The target was YncE, a DNA-binding beta-propeller fold protein from Pelosinus.

Target sequence: MEIQPYQLVVIDDTTHALLLVDGQQGEIIAEMPYPPDYTPTELLLSSDQSKVYMPVVKANGKGALFVGNLEQRSVYRLPIELPPPTQFTLAPKGNCAYIADPNGGLYSLTIPSMSLTAWGNPAEAACVGLAADHDAIYSVWEHDNQGTLAVFSTAGQLLQEYSLPGIPTNVILHGDEHILVPFTSTTFTLEGIMIFTIIKATETTPASMTSQSCLYPKNKTSCPAYPSHIAACPNEQTAYVVNEESASITVIDLTTASISRLIELNRSISCLHIIPASQLAIATSHIFADLSMIDLANGRLLSVTDTKRELLGYIALVPIHPPDVDTTTTIQLINKDLA

Starting minibinder: MEDPYEEFRELIEKVRGYNLKDRYVAKFIMRYARVIAFFLLMLKKSKDEELKEKYKAEIRELLEKIKEKAKDNEEVREIYEEIREFLKEVLEEL

Co-folded model of the target and the binder:
């Protein structure tokens, strides 16, 4: 039962602060205030793990991007006004962000120059998910009860489109080769995930994707599942699909594109974050202000921690790396909350 | 009311069909509604009276959260009123 040390960054929606929390003890280590007139829409850890990015919206229909500096334990706003960033993702190098607004707009933001470029998408569809790798931006769109996966170059050129079997709820990259798209339908008779495999371009063949679906079983008496969030370790072939409406996690073997089991919970969750090198996960809810620990191996809820704060479900999990210089200081910090 | 869970599920499907202007707020309202549906299912399946009261309390708390979101958006307010009217009957019976 060994767990590498980690911290959580969570959002306290009452005090309007990012909280840095000890992952094992639940102790608040730092509070990092941000202005109260903004509503967060996401929380993403930077690739070097030094910062968290928090896109926000205002009631006036404008947006901003806040940055939590984890070393300095402070929050600052980037010096640019944005279209309301209802979808947001980061390029792997952290030099660019991609933003969708609620009216079908898609944008790139160059960091640190703060240059915003509109990609001219029509306002007839809603972007409901964004992900980016080094080569492309993967976006999922809903219009007229139909779903589309649209792939853009890093310069904003539409490269490919694929029809989805239902209404997408998200898009997640898995490793370098897979894109996972959870979906539902208006009648909830067709739900599951699409698994896309990326085929890289060659000198003679353009980049493409193959796909296969993993459909949930039909059951006239079961509630809709609403798969919406997927956690998967990049070097493992197991995906954990959060089903918000059935308070469950569907476990998928990506090698076979099949459901291996169902974890039923007595509490709805929204997000799942696997603790590195373990079979444990932190679960959060956009609705319930608590943190849950789930044993993924045995399919059971281990604990629910009441932080006494009104937390949003967006979190970032920050692994703690041992310092090479002073192991004594690191040990003392790990043990300080035994009181 | 014969099956509050099934009737609420039909209400959720109706709400999904609305073309809402504020998609960000609509998304959050739909999340609360989906969890209400889950607790209605738990009420339907449970025989434990203490758990039933807990589930009803959870539904009331979720309804208050939808009400708070409705203060800033007229379309959300209409959705809230439909959900409130439906749940008012359910919670008074149970």
């Amino acid at each position: 039962m060994e767990i590498q040390p980690y911290q959580l960054v969570v959002i306290d929606d009452t005090t309007h602060a990012l909280l840095l929390v000890d992952g094992q003890q639940g102790e608040i280590i730092a509070e990092m205030p941000y202005p109260p007139d903004y509503t967060p829409t996401e929380l993403l850890l930077s690739s070097d793990q030094s910062k968290v990015y928090m896109p926000v919206v205002k009631a006036n229909g404008k947006g901003a991007l806040f940055v939590g500096n984890l070393e300095q334990r402070s929050v600052y706003r980037l010096p640019i006004e944005l279209p309301p960033p209802t979808q947001f993702t980061l390029a792997p190098k952290g030099n660019c962000a991609y933003i969708a607004d609620p009216n079908g707009g898609l944008y790139s933001l160059t960091i640190p120059s703060m240059s915003l470029t509109a990609w001219g998408n029509p306002a007839e569809a809603a972007c409901v998910g964004l992900a980016a790798d080094h080569d492309a931006i993967y976006s999922v769109w809903e219009h007229d009860n139909q779903g589309t996966l649209a792939v853009f170059s890093t310069a904003g050129q539409l490269l490919q489109e694929y029809s989805l079997p239902g209404i997408p709820t998200n898009v997640i990259l898995h490793g370098d080769e897979h894109i996972l798209v959870p979906f539902t339908s208006t009648t909830f008779t067709l739900e599951g995930i699409m698994i896309f495999t990326i085929i890289k371009a060659t000198e003679t063949t353009p980049a493409s994707m193959t796909s296969q679906s993993c459909l949930y079983p039909k059951n006239k008496t079961s509630c809709p599942a609403y798969p919406s969030h997927i956690a998967a370790c990049p070097n493992e072939q197991t995906a954990y699909v959060v089903n918000e409406e059935s308070a469950s996690i569907t476990v998928i073997d990506l090698t076979t594109a099949s459901i291996s089991r169902l974890i039923e919970l007595n509490r709805s969750i929204s997000c799942l974050h696997i603790i590195p090198a373990s079979q444990l996960a932190i679960a959060t809810s956009h609705i319930f202000a608590d943190l849950s620990m789930i044993d993924l191996a045995n399919g059971r809820l281990l604990s629910v921690t009441d932080t006494k704060r009104e937390l949003l479900g967006y979190i970032a999990l920050v692994p703690i790396h041992p310092p090479d210089v002073d192991t004594t200081t690191t040990i003392q910090l790990i043990n300080k909350d035994l009181a | 009311m014969e099956d509050p869970y099934e009737e609420f599920r039909e209400l959720i499907e109706k709400v999904r069909g609305y073309n809402l202007k504020d998609r960000y707020v609509a998304k959050f309202i739909m999340r609360y509604a989906r969890v209400i549906a889950f607790f209605l299912l738990m009420l339907k399946k449970s025989k434990d009276e203490e758990l039933k009261e807990k589930y009803k309390a959870e539904i009331r708390e979720l309804l208050e959260k939808i009400k708070e979101k409705a203060k800033d958006n007229e379309e959300v307010r209409e959705i809230y009123e439909e959900i409130r009217e439906f749940l008012k009957e359910v919670l008074e019976e149970l």

Every structure and binding outcome here was predicted by computer, and none was measured in the laboratory.

We began with Y24L, V35T and L62Q, and the binder's predicted hold on the target loosened greatly. Binder Tyr24 had rested against the target's Thr39, Thr41, Val57 and Thr86 and hydrogen-bonded to the Pro40 backbone, a bond leucine's side chain cannot make. Binder Val35 and Leu62 had both met target Ile287, and both became polar. No reliable pose emerged, and the blame could not be divided.

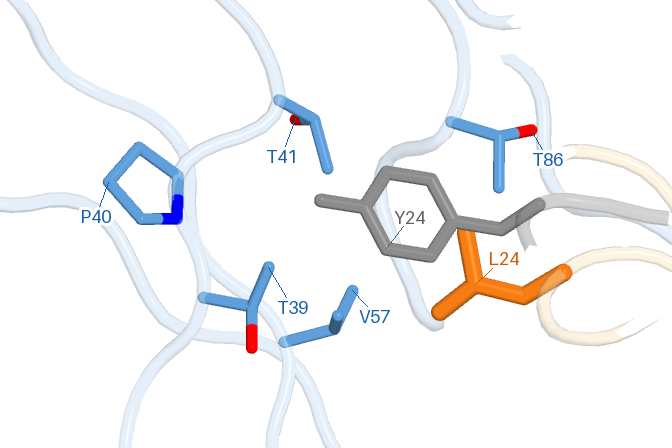
Y24L near target Thr39, Pro40, Thr41, Val57 and Thr86, with the old side chain gray, the new one orange and target residues blue. Only one of the repeated predictions is pictured each time, with dashes for its possible hydrogen bonds; some don't hold up in repeat predictions, and the text doesn't count them.

Round two tried L62Y alone, and predicted binding suffered. Leucine on the binder's third helix had lain against target Ile287; with tyrosine, the complex could not be placed with confidence. Perhaps that hydrophobic spot suited a compact side chain better than a large, polar-tipped ring.

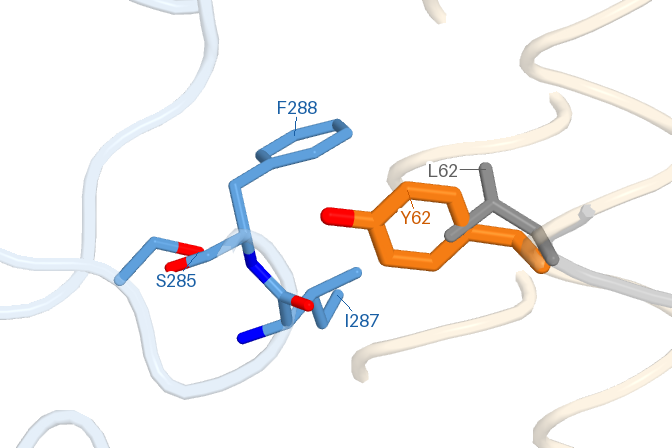
L62Y, laid onto the earlier pose, near target Ser285, Ile287 and Phe288.

With L41N, the binder was expected to bind more avidly, and this became the baseline. Leucine had touched target Cys223, whereas asparagine found no lasting partner. But the pose shifted: binder Arg9 formed a salt bridge with target Glu191, binder Glu13 reached target Thr186, and binder Ala37 met target Glu245. The benefit probably came from this reseating.

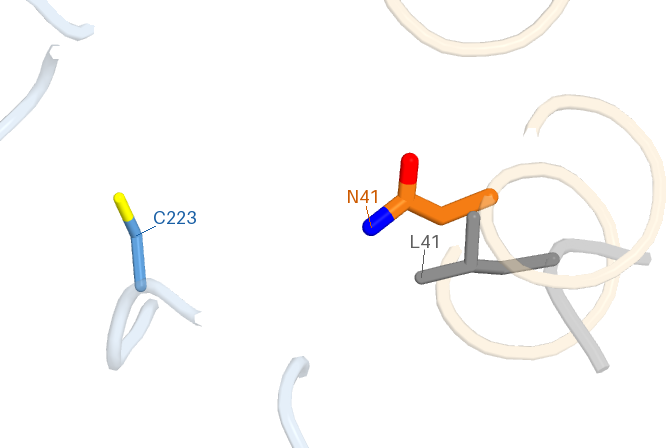
L41N beside target Cys223.

Next came R9M, F28H and V35T, with much weaker predicted binding than the baseline. Binder Arg9 had paired with the target's Glu191 and Glu245, which uncharged methionine could not do. Binder Phe28 had only grazed the target, while Val35 had sat against target Ser268 and Phe288. As in the earlier round containing V35T, no dependable pose was found, but that substitution had company both times.

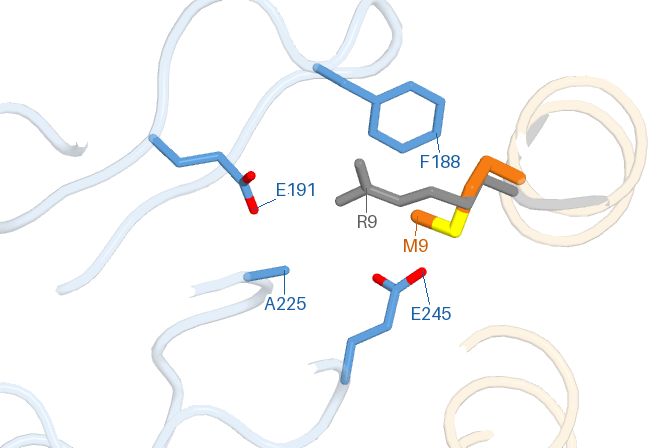
R9M, laid onto the earlier pose, near target Phe188, Glu191, Ala225 and Glu245.

Then we had I66M, which was predicted to bind better and was carried forward. Neither isoleucine nor methionine at this third-helix position kept contact with the target, and binder Arg23 lost its touch on target Pro102. The contacts did not explain the gain.

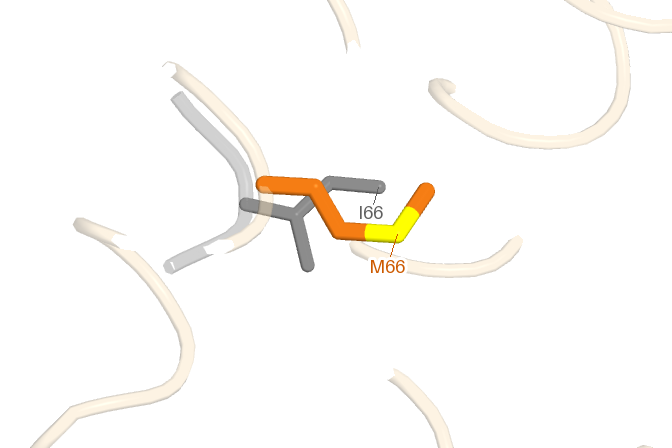
I66M, with no target residue close enough to draw.

For F8I, I12H and Y32F, predicted affinity was badly compromised. Binder Ile8 newly touched target Pro224, binder His12 met target Phe188 and hydrogen-bonded to Glu245, and binder Phe32 stayed against target Ile287. However, the pose moved, and binder Tyr5 lost its hydrogen bond and Arg9 its salt bridge to target Glu245. The new contacts apparently did not repay the loss of the old ones.

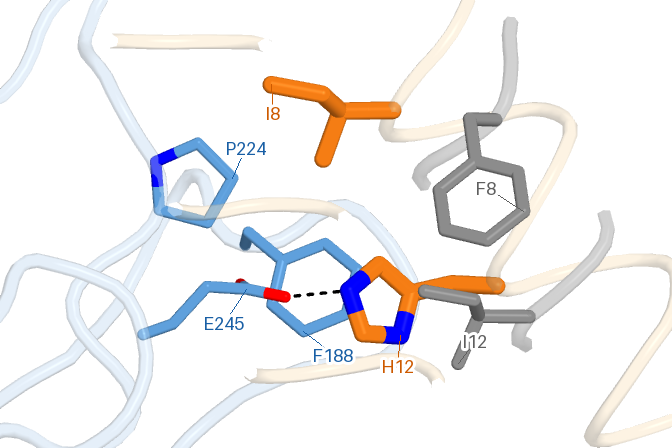
I12H and F8I near target Phe188, Pro224 and Glu245.

With E13D, F28Y and F39Y, the modelled hold tightened, and all three joined the baseline. The shorter Asp13 of the binder gave up target Phe188, stayed on Thr186 and hydrogen-bonded to the Thr187 backbone, a natural partner for a carboxylate. Binder Tyr28 settled against target Thr39, while Tyr39 still only brushed target Phe288. Binder Arg34 also gained a salt bridge to target Glu244. No single substitution could claim the credit.

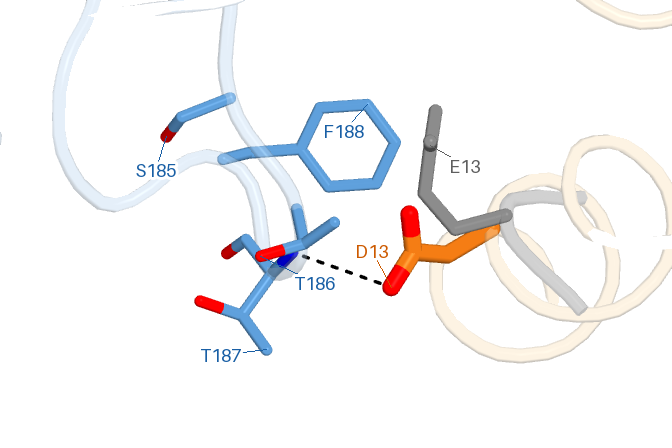
E13D near target Ser185, Thr186, Thr187 and Phe188.

Round eight brought Y28D, R34H and F38W, and predicted binding suffered heavily. Binder Asp28 lost hold of target Thr39. Binder His34 hydrogen-bonded to target Glu245, but lacked arginine's salt bridge to Glu244 and hydrogen bond to Tyr226. Binder Trp38 spread beyond target Ser246 and Ala247 to Glu245 and Asn266. The pose shifted and the first helix lost several contacts, so added bulk or lost charge could have been responsible.

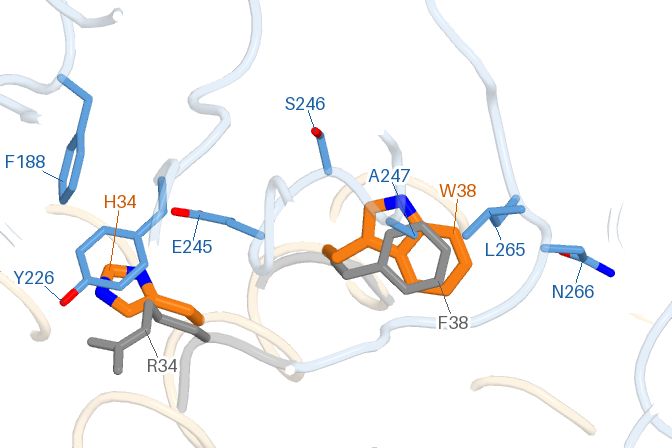
F38W and R34H near target Phe188, Tyr226, Glu245, Ser246, Ala247 and Asn266.

The binder with R9Y was expected to bind far less avidly than the baseline. Tyrosine still lay against target Phe188 and Glu245, and added Pro224, but the salt bridge to Glu245 disappeared. Binder Tyr5 and Asp13 lost their hydrogen bonds to the target too. Taken with the methionine variant, this suggested that the position needed positive charge, even with target Lys218 nearby.

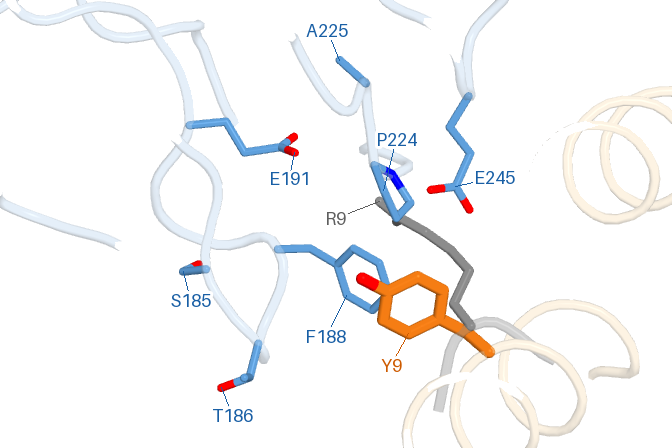
R9Y near target Phe188, Glu191, Pro224 and Glu245.

I12H, R16K and Y18K together gave much weaker computed binding. Binder Arg16 had leaned on target Ile167, whereas lysine merely skimmed Thr184. Neither His12 nor Lys18, in a binder loop, held on to the target. Binder Asp13 came away from target Thr186 and Thr187, and Arg9 stopped packing against target Glu245, so the first helix seemed less well seated.

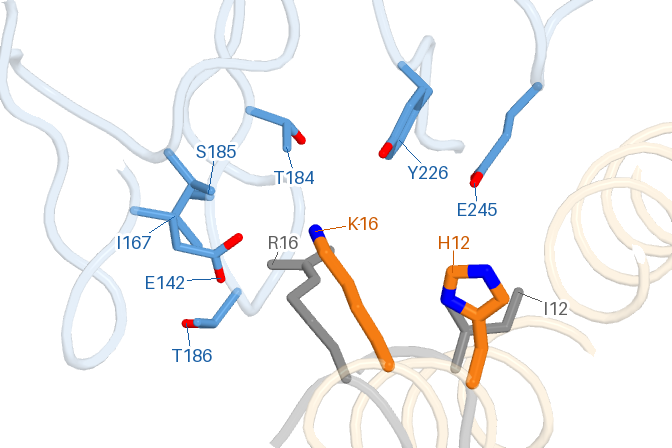
R16K and I12H near target Ile167, Thr184, Thr186 and Glu245.

As for K54E, it was predicted to bind about the same, and the baseline stayed. This third-helix position had no steady target partner before or after, which probably explained why reversing its charge mattered so little.

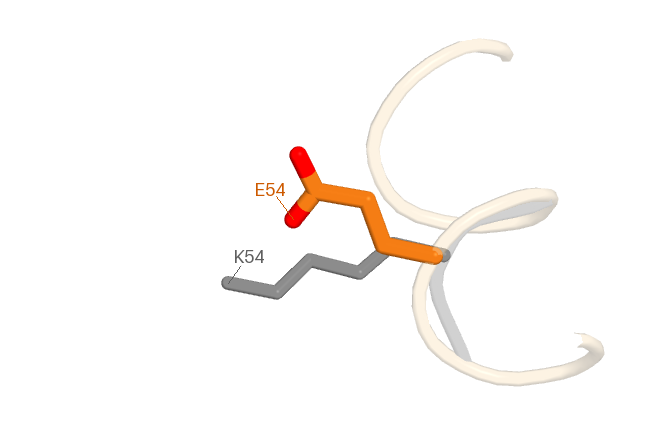
K54E, with no target residue close enough to draw.

Round twelve took I12H by itself, and predicted affinity was severely compromised. Histidine only grazed target Phe188, just as isoleucine had. Yet binder Arg9 lost its packing on target Glu245, and binder Asp13 its hydrogen bond to target Thr187. Isoleucine may have supported the first helix in a way the polar ring could not. This substitution could thus have accounted for much of the decline in both earlier combinations containing it.

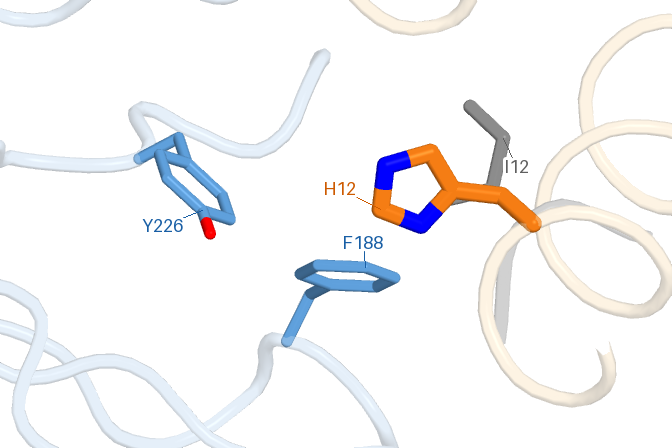
I12H near target Phe188 and Tyr226.

With E6D, the predicted hold was essentially unchanged, and we kept the baseline. Binder Glu6 had scarcely reached target Lys220, and the shorter aspartate made no steady contact. So faint an interaction was presumably worth little.

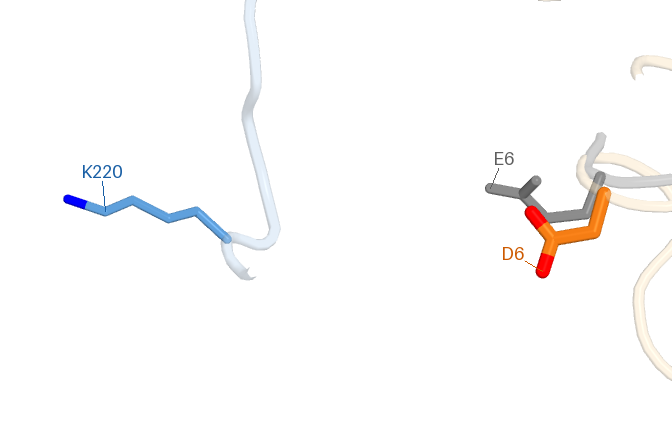
E6D beside target Lys220.

On R31L, predicted binding suffered. Binder Arg31 had rested on target His286 and hydrogen-bonded to Tyr314. Leucine touched target Glu244, His286 and Ile287, but could not supply that bond, and binder Asp13 also let go of target Thr186 and Thr187. A long hydrogen-bond donor seemed to suit this partly polar patch better than a purely hydrophobic group.

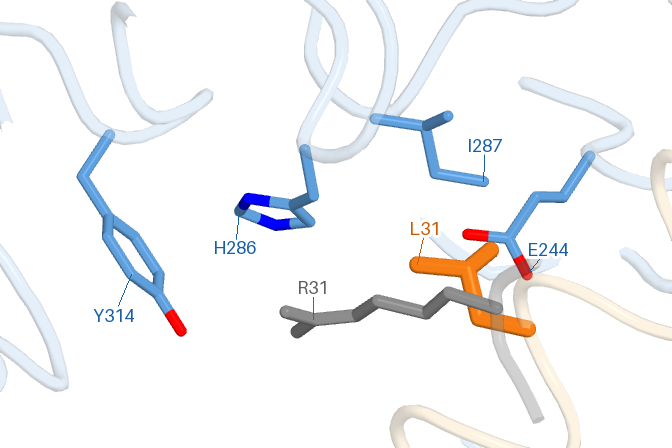
R31L near target Glu244, His286, Ile287 and Tyr314.

That left the round-seven design as the best overall. It carried L41N, I66M, E13D, F28Y and F39Y, had a confidently modelled interface, and was predicted to bind far better than the starting binder.

Final minibinder: MEDPYEEFRELIDKVRGYNLKDRYVAKYIMRYARVIAFYLNMLKKSKDEELKEKYKAEIRELLEKMKEKAKDNEEVREIYEEIREFLKEVLEEL

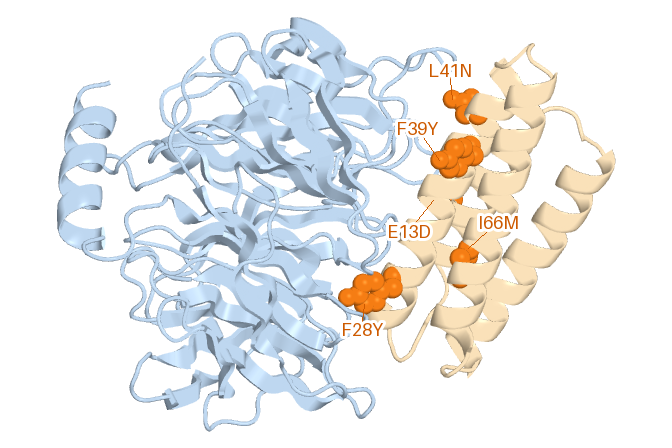
The whole final complex, with the target pale blue, the binder pale orange and side chains that differ from the start as orange spheres.

So what did this target want? On the binder's first helix, the predictions favored positively charged Arg9 and hydrogen-bonding Tyr5 facing target Glu245, with hydrophobic Ile12 close by. The best design also used a short acid, Asp13, against the target's Thr187 backbone, and Arg16 against target Ile167.

On the second helix, they favored Arg31 reaching target His286 and Tyr314, and asparagine over leucine at position 41. Other contacts there were supported less directly, since they were changed only in groups. Binder Tyr24 and Tyr28 laid aromatic rings around target Thr39, and binder Arg34 offered its charge to target Glu244. Binder Tyr32, Val35 and Phe38 supplied hydrophobic packing on target Ile287, Phe288 and Ala247, respectively. On the binder's third helix, Leu62 and Met66 were preferred, while positions 54 and, back on the first helix, 6 tolerated the changes tried.

The predictions argued against histidine at binder position 12, tyrosine at 62, and trading Arg9 or Arg31 for an uncharged side chain, even one that touched more of the target.